# A nanobody interface with an Hpt domain

The target was an Hpt domain-containing protein from Burkholderiales.

Target sequence: MPSSIELDAGQLARLRALDRDGRLLGRLATAFEHLLEGQQPRLAAARAEPPDRAALREAMHMLKSATRELGALHLAARCERLEQQDEGLDLHAELASFDTELAALRAALKRMTP

Starting nanobody, numbered sequentially along the chain: QVKLEESGGGLVQAGGSLRLSCAASGRSISDFTMGWFRQTPGKERELVAAIFQALGLPHYADSVKGRFTISRDNAKSTVYLQMNSLKPEDTAVYYCAALNFATGEDYWGPGTQVTVSS

A model of the two together, with the target as the first chain:
């Protein structure tokens, strides 16, 4: 079972209530991978020097919504911070944590949707 | 904050078709996962179809797959349920719902009766 950091138990229960045939989470995971692929140019621009902050904002806006729908609420909160980019945000540290948490989410989704 | 109103229900012969509409006012529906639910007396509401806000895919109950199609028009703030090959078992009150996974705020219409005669 995924940890609550990867997928919120309450939101998972909400999705499972919609999912009589047990295929919804797999279909959502596939849609998420496609959306993530579409964001890769923006994410690459965000890692450039200087970082493209507008591209980062756009990617994080899309990923925030998608991760909330999946129940990845910890990662969604990180996406919100990266979208807002408040003064004093450590962008390098936040992006490193984002990468780690995204990888953990993707692994968790694969374990749950073989 | 969002008001939902269904239309298009009514009486139809088995094998016939209906198109339900759900008009939203107050806020754009682009922030919501939109769904159609149905309820028969003495039973809990059941999901019929949903279209997810961010991930975009439609999802259907097994009992309606291949017969029903959900769609949304964000510019018109309207969601639709095309119901084909209707069966008496589809008889129910149909509710439109707007589900917000970010806030947990859910909004429901008053429902529209669909009656399929045999």
């Amino acid at each position: 079972m995924p940890s609550s950091i990867e997928l919120d138990a309450g939101q998972l229960a909400r999705l499972r209530a919609l999912d009589r045939d047990g295929r919804l989470l797999g279909r959502l995971a596939t849609a998420f991978e496609h959306l993530l692929e579409g964001q890769q140019p923006r994410l690459a621009a965000a890692r450039a020097e200087p970082p493209d902050r507008a591209a980062l904002r756009e990617a994080m806006h899309m990923l925030k919504s998608a991760t909330r729908e999946l129940g990845a609420l910890h990662l969604a909160a990180r996406c919100e911070r990266l979208e807002q980019q408040d003064e004093g945000l450590d962008l390098h540290a936040e992006l490193a944590s984002f990468d780690t948490e995204l990888a953990a989410l993707r692994a968790a989704l694969k374990r749950m949707t073989p | 904050q969002v008001k939902l109103e269904e239309s298009g229900g009514g009486l139809v012969q088995a094998g016939g078709s209906l198109r339900l509409s759900c008009a939203a006012s107050g806020r754009s529906i682009s922030d919501f996962t939109m769904g159609w639910f149905r309820q028969t007396p003495g039973k809990e509401r059941e999901l019929v179809a949903a279209i997810f806000q961010a991930l975009g895919l439609p999802h259907y109950a097994d009992s309606v797959k291949g017969r029903f199609t959900i769609s949304r028009d964000n510019a018109k703030s309207t969601v639709y349920l095309q119901m084909n090959s209707l069966k008496p078992e589809d008889t129910a009150v149909y509710y439109c719902a707007a589900l917000n996974f970010a806030t947990g705020e859910d909004y429901w219409g008053p429902g529209t009766q669909v009656t399929v005669s045999s």

All structures and binding outcomes described here came from prediction, not measurement.

## The CDR2 and CDR3 loops

The first step, Q53W in the binder's CDR2, gave a variant predicted to bind more tightly than the starting design. Both residues hydrogen-bonded to target E69 through the backbone, so the direct contacts did not explain the gain. Elsewhere, binder K65 no longer lay near the like-charged target R23, although binder T33 lost its hydrogen bond to E69. This variant became the reference, the design on which further mutations were built and judged.

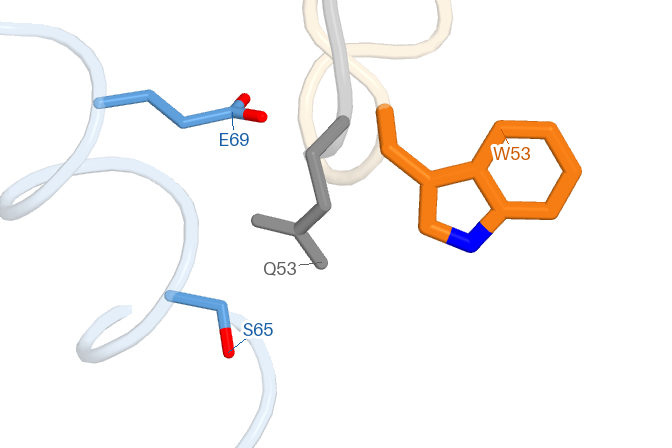
Q53W near target S65 and E69, with the old side chain gray, the new one orange and target residues blue. These views use one predicted model apiece and draw its polar contacts as dashes; the description keeps to bonds found in a majority of the models.

When W53E was combined with F101N in CDR3, predicted binding went down. Position 53 kept its backbone bond. Binder F101 had rested against target R14 and L15, whereas asparagine contacted target Q11, R68 and E69. Lost hydrophobic packing was a plausible cause, though neither mutation was isolated. The reference stood.

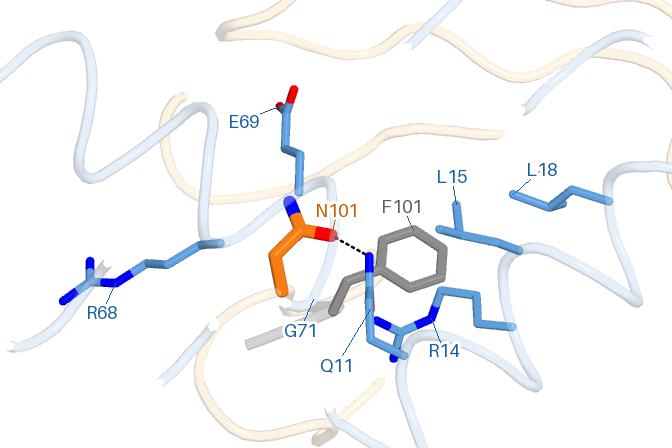
F101N among target Q11, R14, L15, R68 and E69.

Once the binder acquired F52L in CDR2 and G104D in CDR3, the complex was expected to be far less stable. Binder F52 had packed against target L15, L24, L28 and E69, while binder G104 only grazed target Q11 and R14. The pair yielded no reliable binding geometry and was discarded, with the responsibility unresolved.

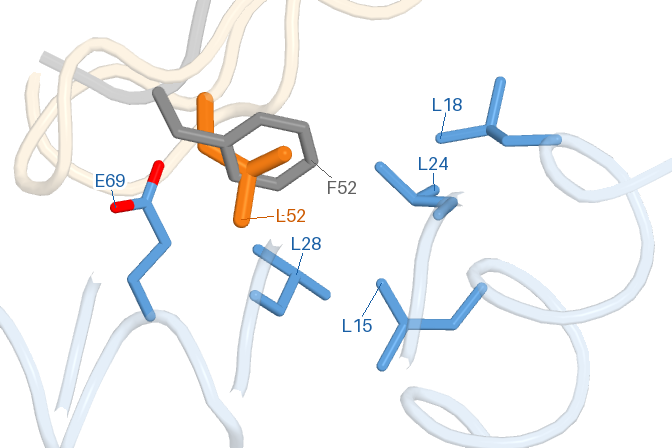
F52L with target L15, L18, L24, L28 and E69.

## CDR3 near the target's arginines

The next step tried A102D, and modelled binding held steady. Alanine had packed against target R68; aspartate kept that contact, added a salt bridge to it and reached target L73. The cost of stripping water from the charges may have offset their attraction. The reference kept alanine.

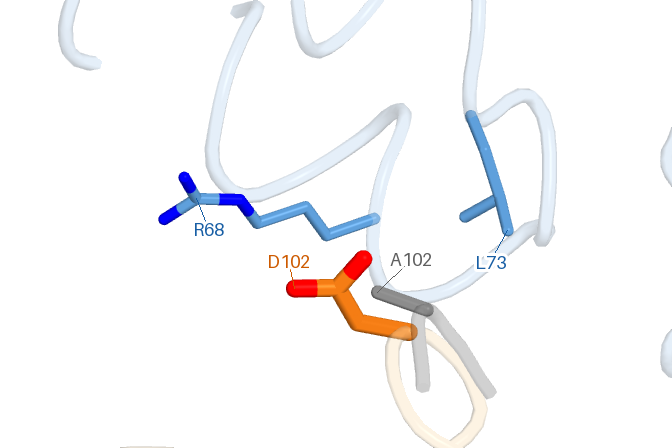
A102D beside target R68 and L73.

With N100E and D106E, the binder was predicted to hold the target less avidly. Both original residues had engaged target R14, N100 through a backbone hydrogen bond and D106 through a salt bridge. Neither glutamate made a lasting contact, suggesting that negative charge also needed suitable placement. Both mutations were dropped.

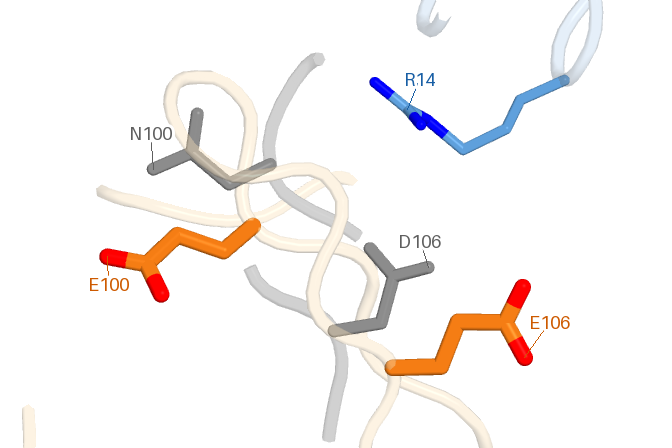
N100E and D106E with target R14.

## The surroundings of target E69 and Q11

The F52R variant was predicted to bind far less tightly than the reference and was set aside. It could not be placed on the target with confidence. Arginine probably suited the site poorly because it brought a charge among target L15, L24 and L28, where a nonpolar ring had been.

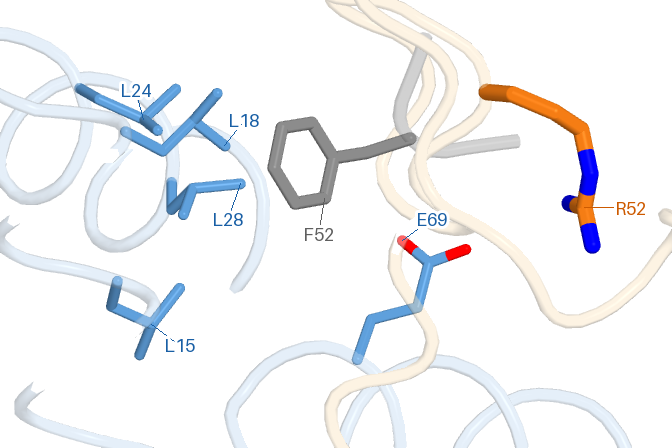
F52R with target L15, L18, L24, L28 and E69.

When T33V in CDR1 and G104S in CDR3 were made together, predicted binding went up. Valine packed against target E69, which threonine had only brushed, and serine supplied a hydrogen bond to target Q11 that glycine had lacked. Either could have helped, despite the loss of a salt bridge between binder E46 and target R20. Both joined Q53W in the new reference.

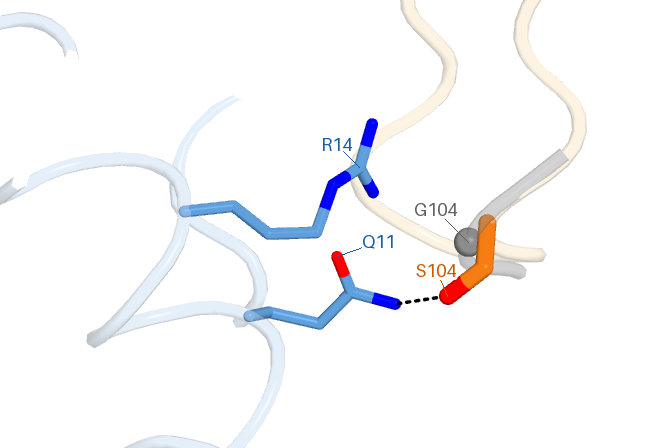
G104S beside target Q11 and R14.

After the binder acquired S104T, the complex was expected to be about as stable as before. Threonine lost serine's hydrogen bond to target Q11, but neighbouring binder T103 gained backbone bonds to target Q11 and R14, perhaps in compensation. Serine was retained.

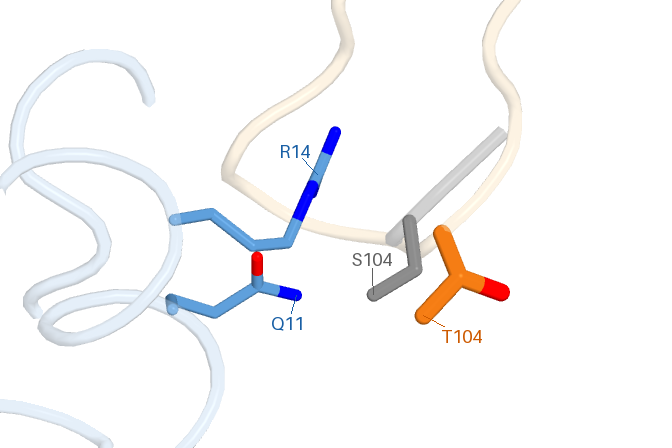
S104T beside target Q11 and R14.

A54P was tried in CDR2, and modelled binding dropped sharply. Alanine had packed against target S65, A66 and E69, with its backbone hydrogen-bonded to E69. Proline reached target L35 and M62, but it has no amide hydrogen to donate. Both binder positions 54 and 55 lost their bonds to E69, which likely outweighed the new packing. Alanine stayed.

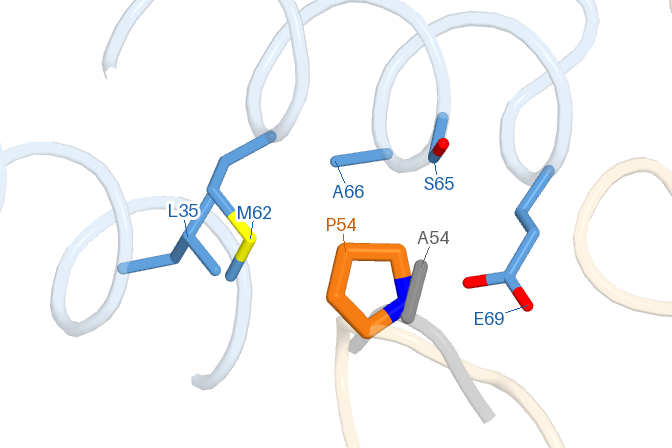
A54P among target L35, M62, S65, A66 and E69.

With F101Y and A102T in CDR3, the binder was expected to bind less avidly. Tyrosine kept phenylalanine's packing against target R14 and L15 but lost target L18, while threonine, like alanine, touched target R68. Binder S104 also lost its bond to target Q11. Either added hydroxyl might have disturbed the loop's fit, and neither mutation was kept.

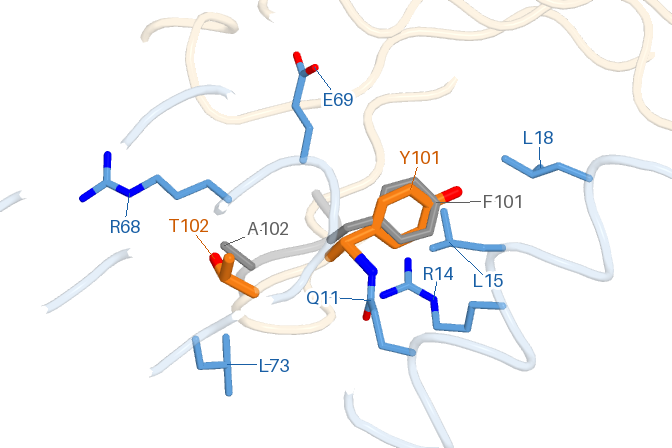
F101Y and A102T with target Q11, R14, L15, L18 and R68.

## Target R14 and the leucine-rich surface

The D106P variant was computed to bind less tightly than the reference and was discarded. Proline removed the salt bridge to target R14, and the backbone bonds from binder N100 and F101 to target R14 and Q11 disappeared too. Aspartate may therefore have helped position CDR3 as well as supplying a charge.

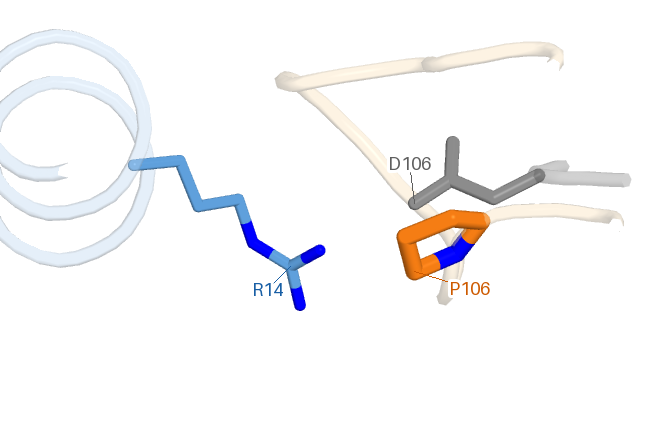
D106P with target R14.

When L57Q in CDR2 accompanied D106N, predicted binding fell. Leucine had lain against target R27 and L28; the more polar glutamine met target L28 and A31. Asparagine, similar to aspartate in size but neutral, lost hold of target R14. This again suggested a role for the salt bridge, although the two effects could not be separated. The reference was unchanged.

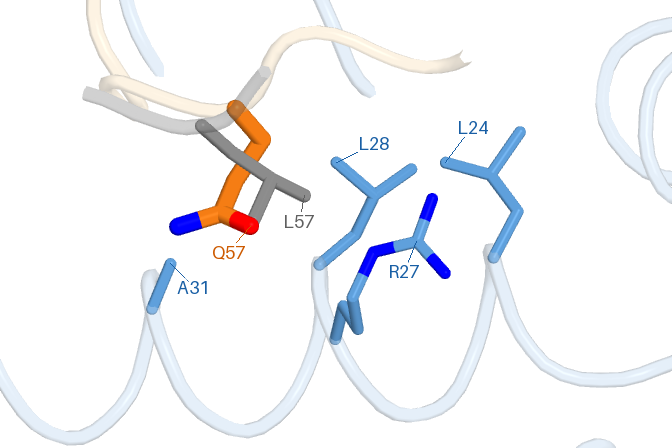
L57Q among target L24, R27, L28 and A31.

When the binder acquired F52L alone, the complex was expected to be far less stable. Phenylalanine's packing against the target leucines gave way to a model with no dependable pose, this time without G104D. Hydrophobicity alone seemed insufficient, and the ring's size or flatness probably mattered. Phenylalanine remained.

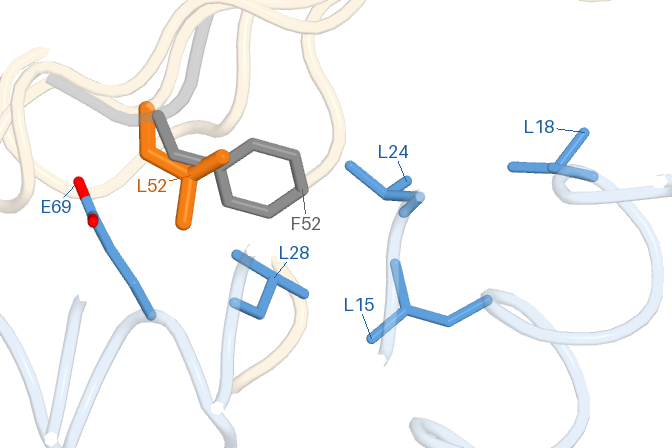
F52L with target L15, L18, L24, L28 and E69.

Another step tried N100T in CDR3, and modelled binding declined. The backbone bond to target R14 survived, but binder A102 shifted from target R68 to L73, and binder S104 lost its bond to target Q11. The branched threonine may have acted indirectly by reshaping the loop. It was not adopted.

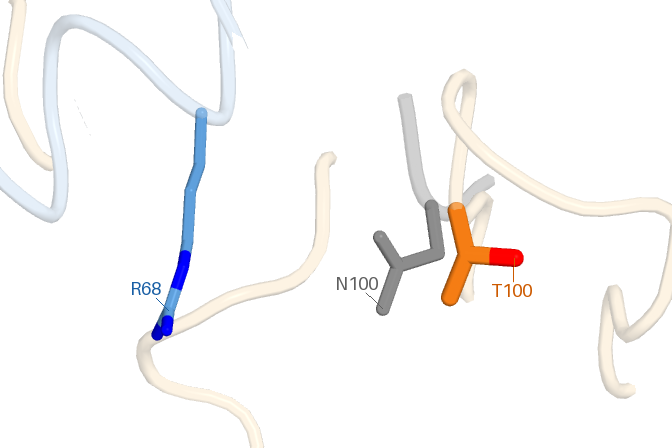
N100T with target R68.

With H59E in CDR2 and F101S in CDR3, the binder was predicted to bind far less avidly. Glutamate stayed against target L24 and replaced histidine's hydrogen bond to target R27 with a salt bridge. Serine contacted target Q11 but gave up the ring's packing against target R14, L15 and L18. That loss was a likely, though unisolated, cause. The pair was rejected.

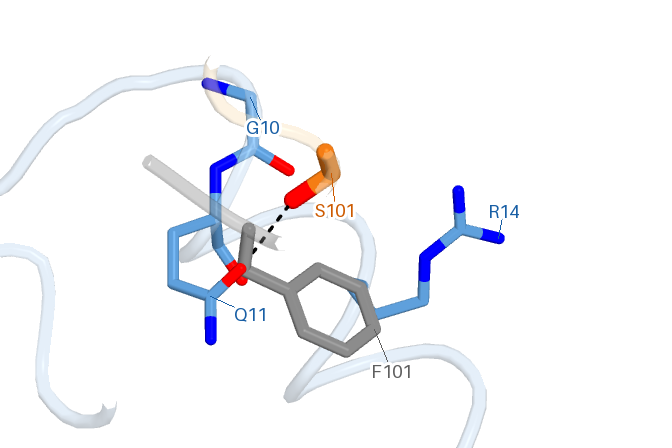
F101S near target G10, Q11 and R14, with the old binder laid onto the new pose.

The variant carrying F52Y and P58Q in CDR2 was predicted to bind about as tightly as the reference. Tyrosine preserved contact with target L24, L28 and E69, though not L15, while glutamine lost proline's backbone bond to target R27. The result was consistent with a preference for an aromatic ring at position 52. Neither mutation was carried forward.

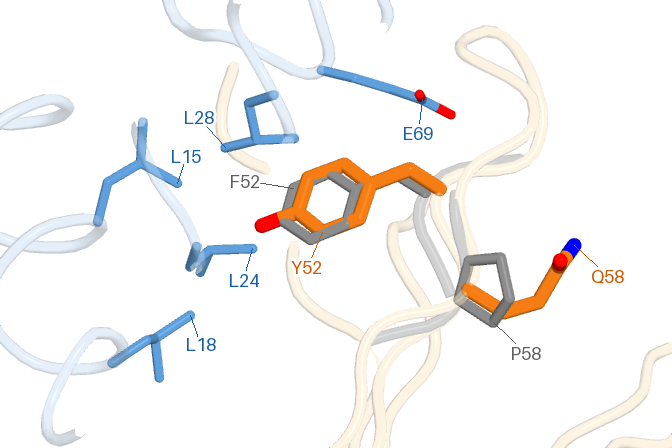
F52Y and P58Q with target L15, L18, L24, L28 and E69.

When L55V in CDR2 was paired with D106I, predicted binding went down steeply. The shorter valine retained contact with target A31, A66 and L70 but no longer reached target F32. Isoleucine removed the salt bridge to target R14, and other CDR3 contacts rearranged. Both losses may have contributed, and the reference stood.

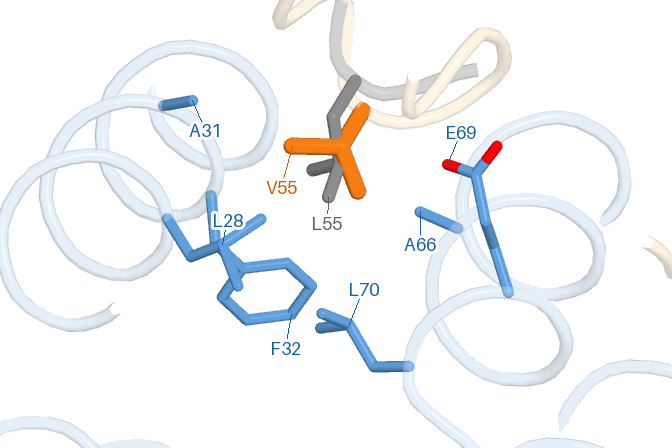
L55V among target A31, F32, A66, E69 and L70.

Once the binder acquired W53H and N100K, the complex was expected to be less stable. Histidine kept the backbone bond to target E69, whereas lysine lost asparagine's bond to target R14 and scarcely reached it. Repulsion between lysine and arginine was one possible cause, and removal of the tryptophan another. Neither mutation was kept.

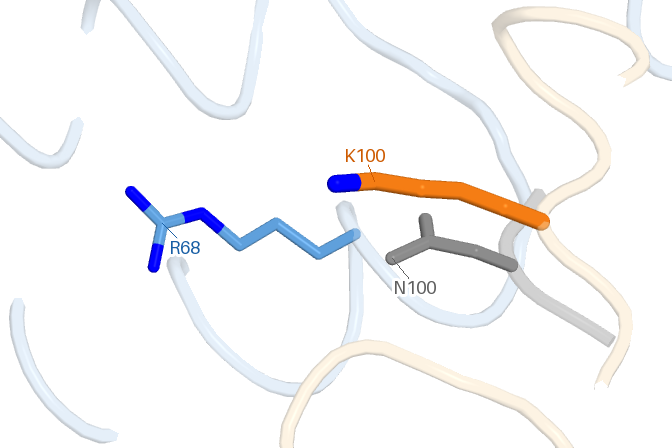
N100K with target R68.

## The whole interface

The best design carried T33V, Q53W and G104S, and was predicted to bind far more tightly than the starting nanobody.

Final sequence: QVKLEESGGGLVQAGGSLRLSCAASGRSISDFVMGWFRQTPGKERELVAAIFWALGLPHYADSVKGRFTISRDNAKSTVYLQMNSLKPEDTAVYYCAALNFATSEDYWGPGTQVTVSS

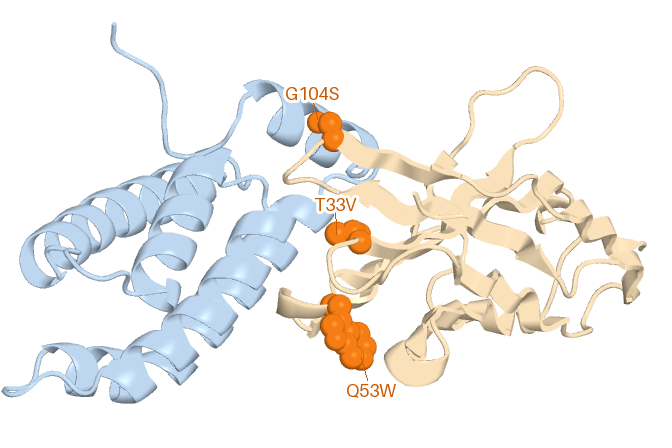
The final complex, with the target pale blue, the binder pale orange and side chains that differ from the start as orange spheres.

The predictions favored a binder that covered the target's leucine-rich surface with large nonpolar side chains: an aromatic ring at 52 and, judging from paired mutations, phenylalanine at 101 and leucines at 55 and 57. Around these, they favored alanine at 54, leaving the CDR2 backbone free to bond with target E69, and asparagine at 100 and aspartate at 106 to engage target R14. Tryptophan at 53 helped, as did valine at 33 together with serine at 104, where threonine served about as well.

The same predictions argued against leucine or arginine at binder position 52, proline at 54, small polar residues at 101, and replacement of N100 or D106. New salt bridges from positions 59 and 102 came with no net predicted gain in the variants tried, so preserving the hydrophobic packing and backbone hydrogen bonds took priority over adding charge.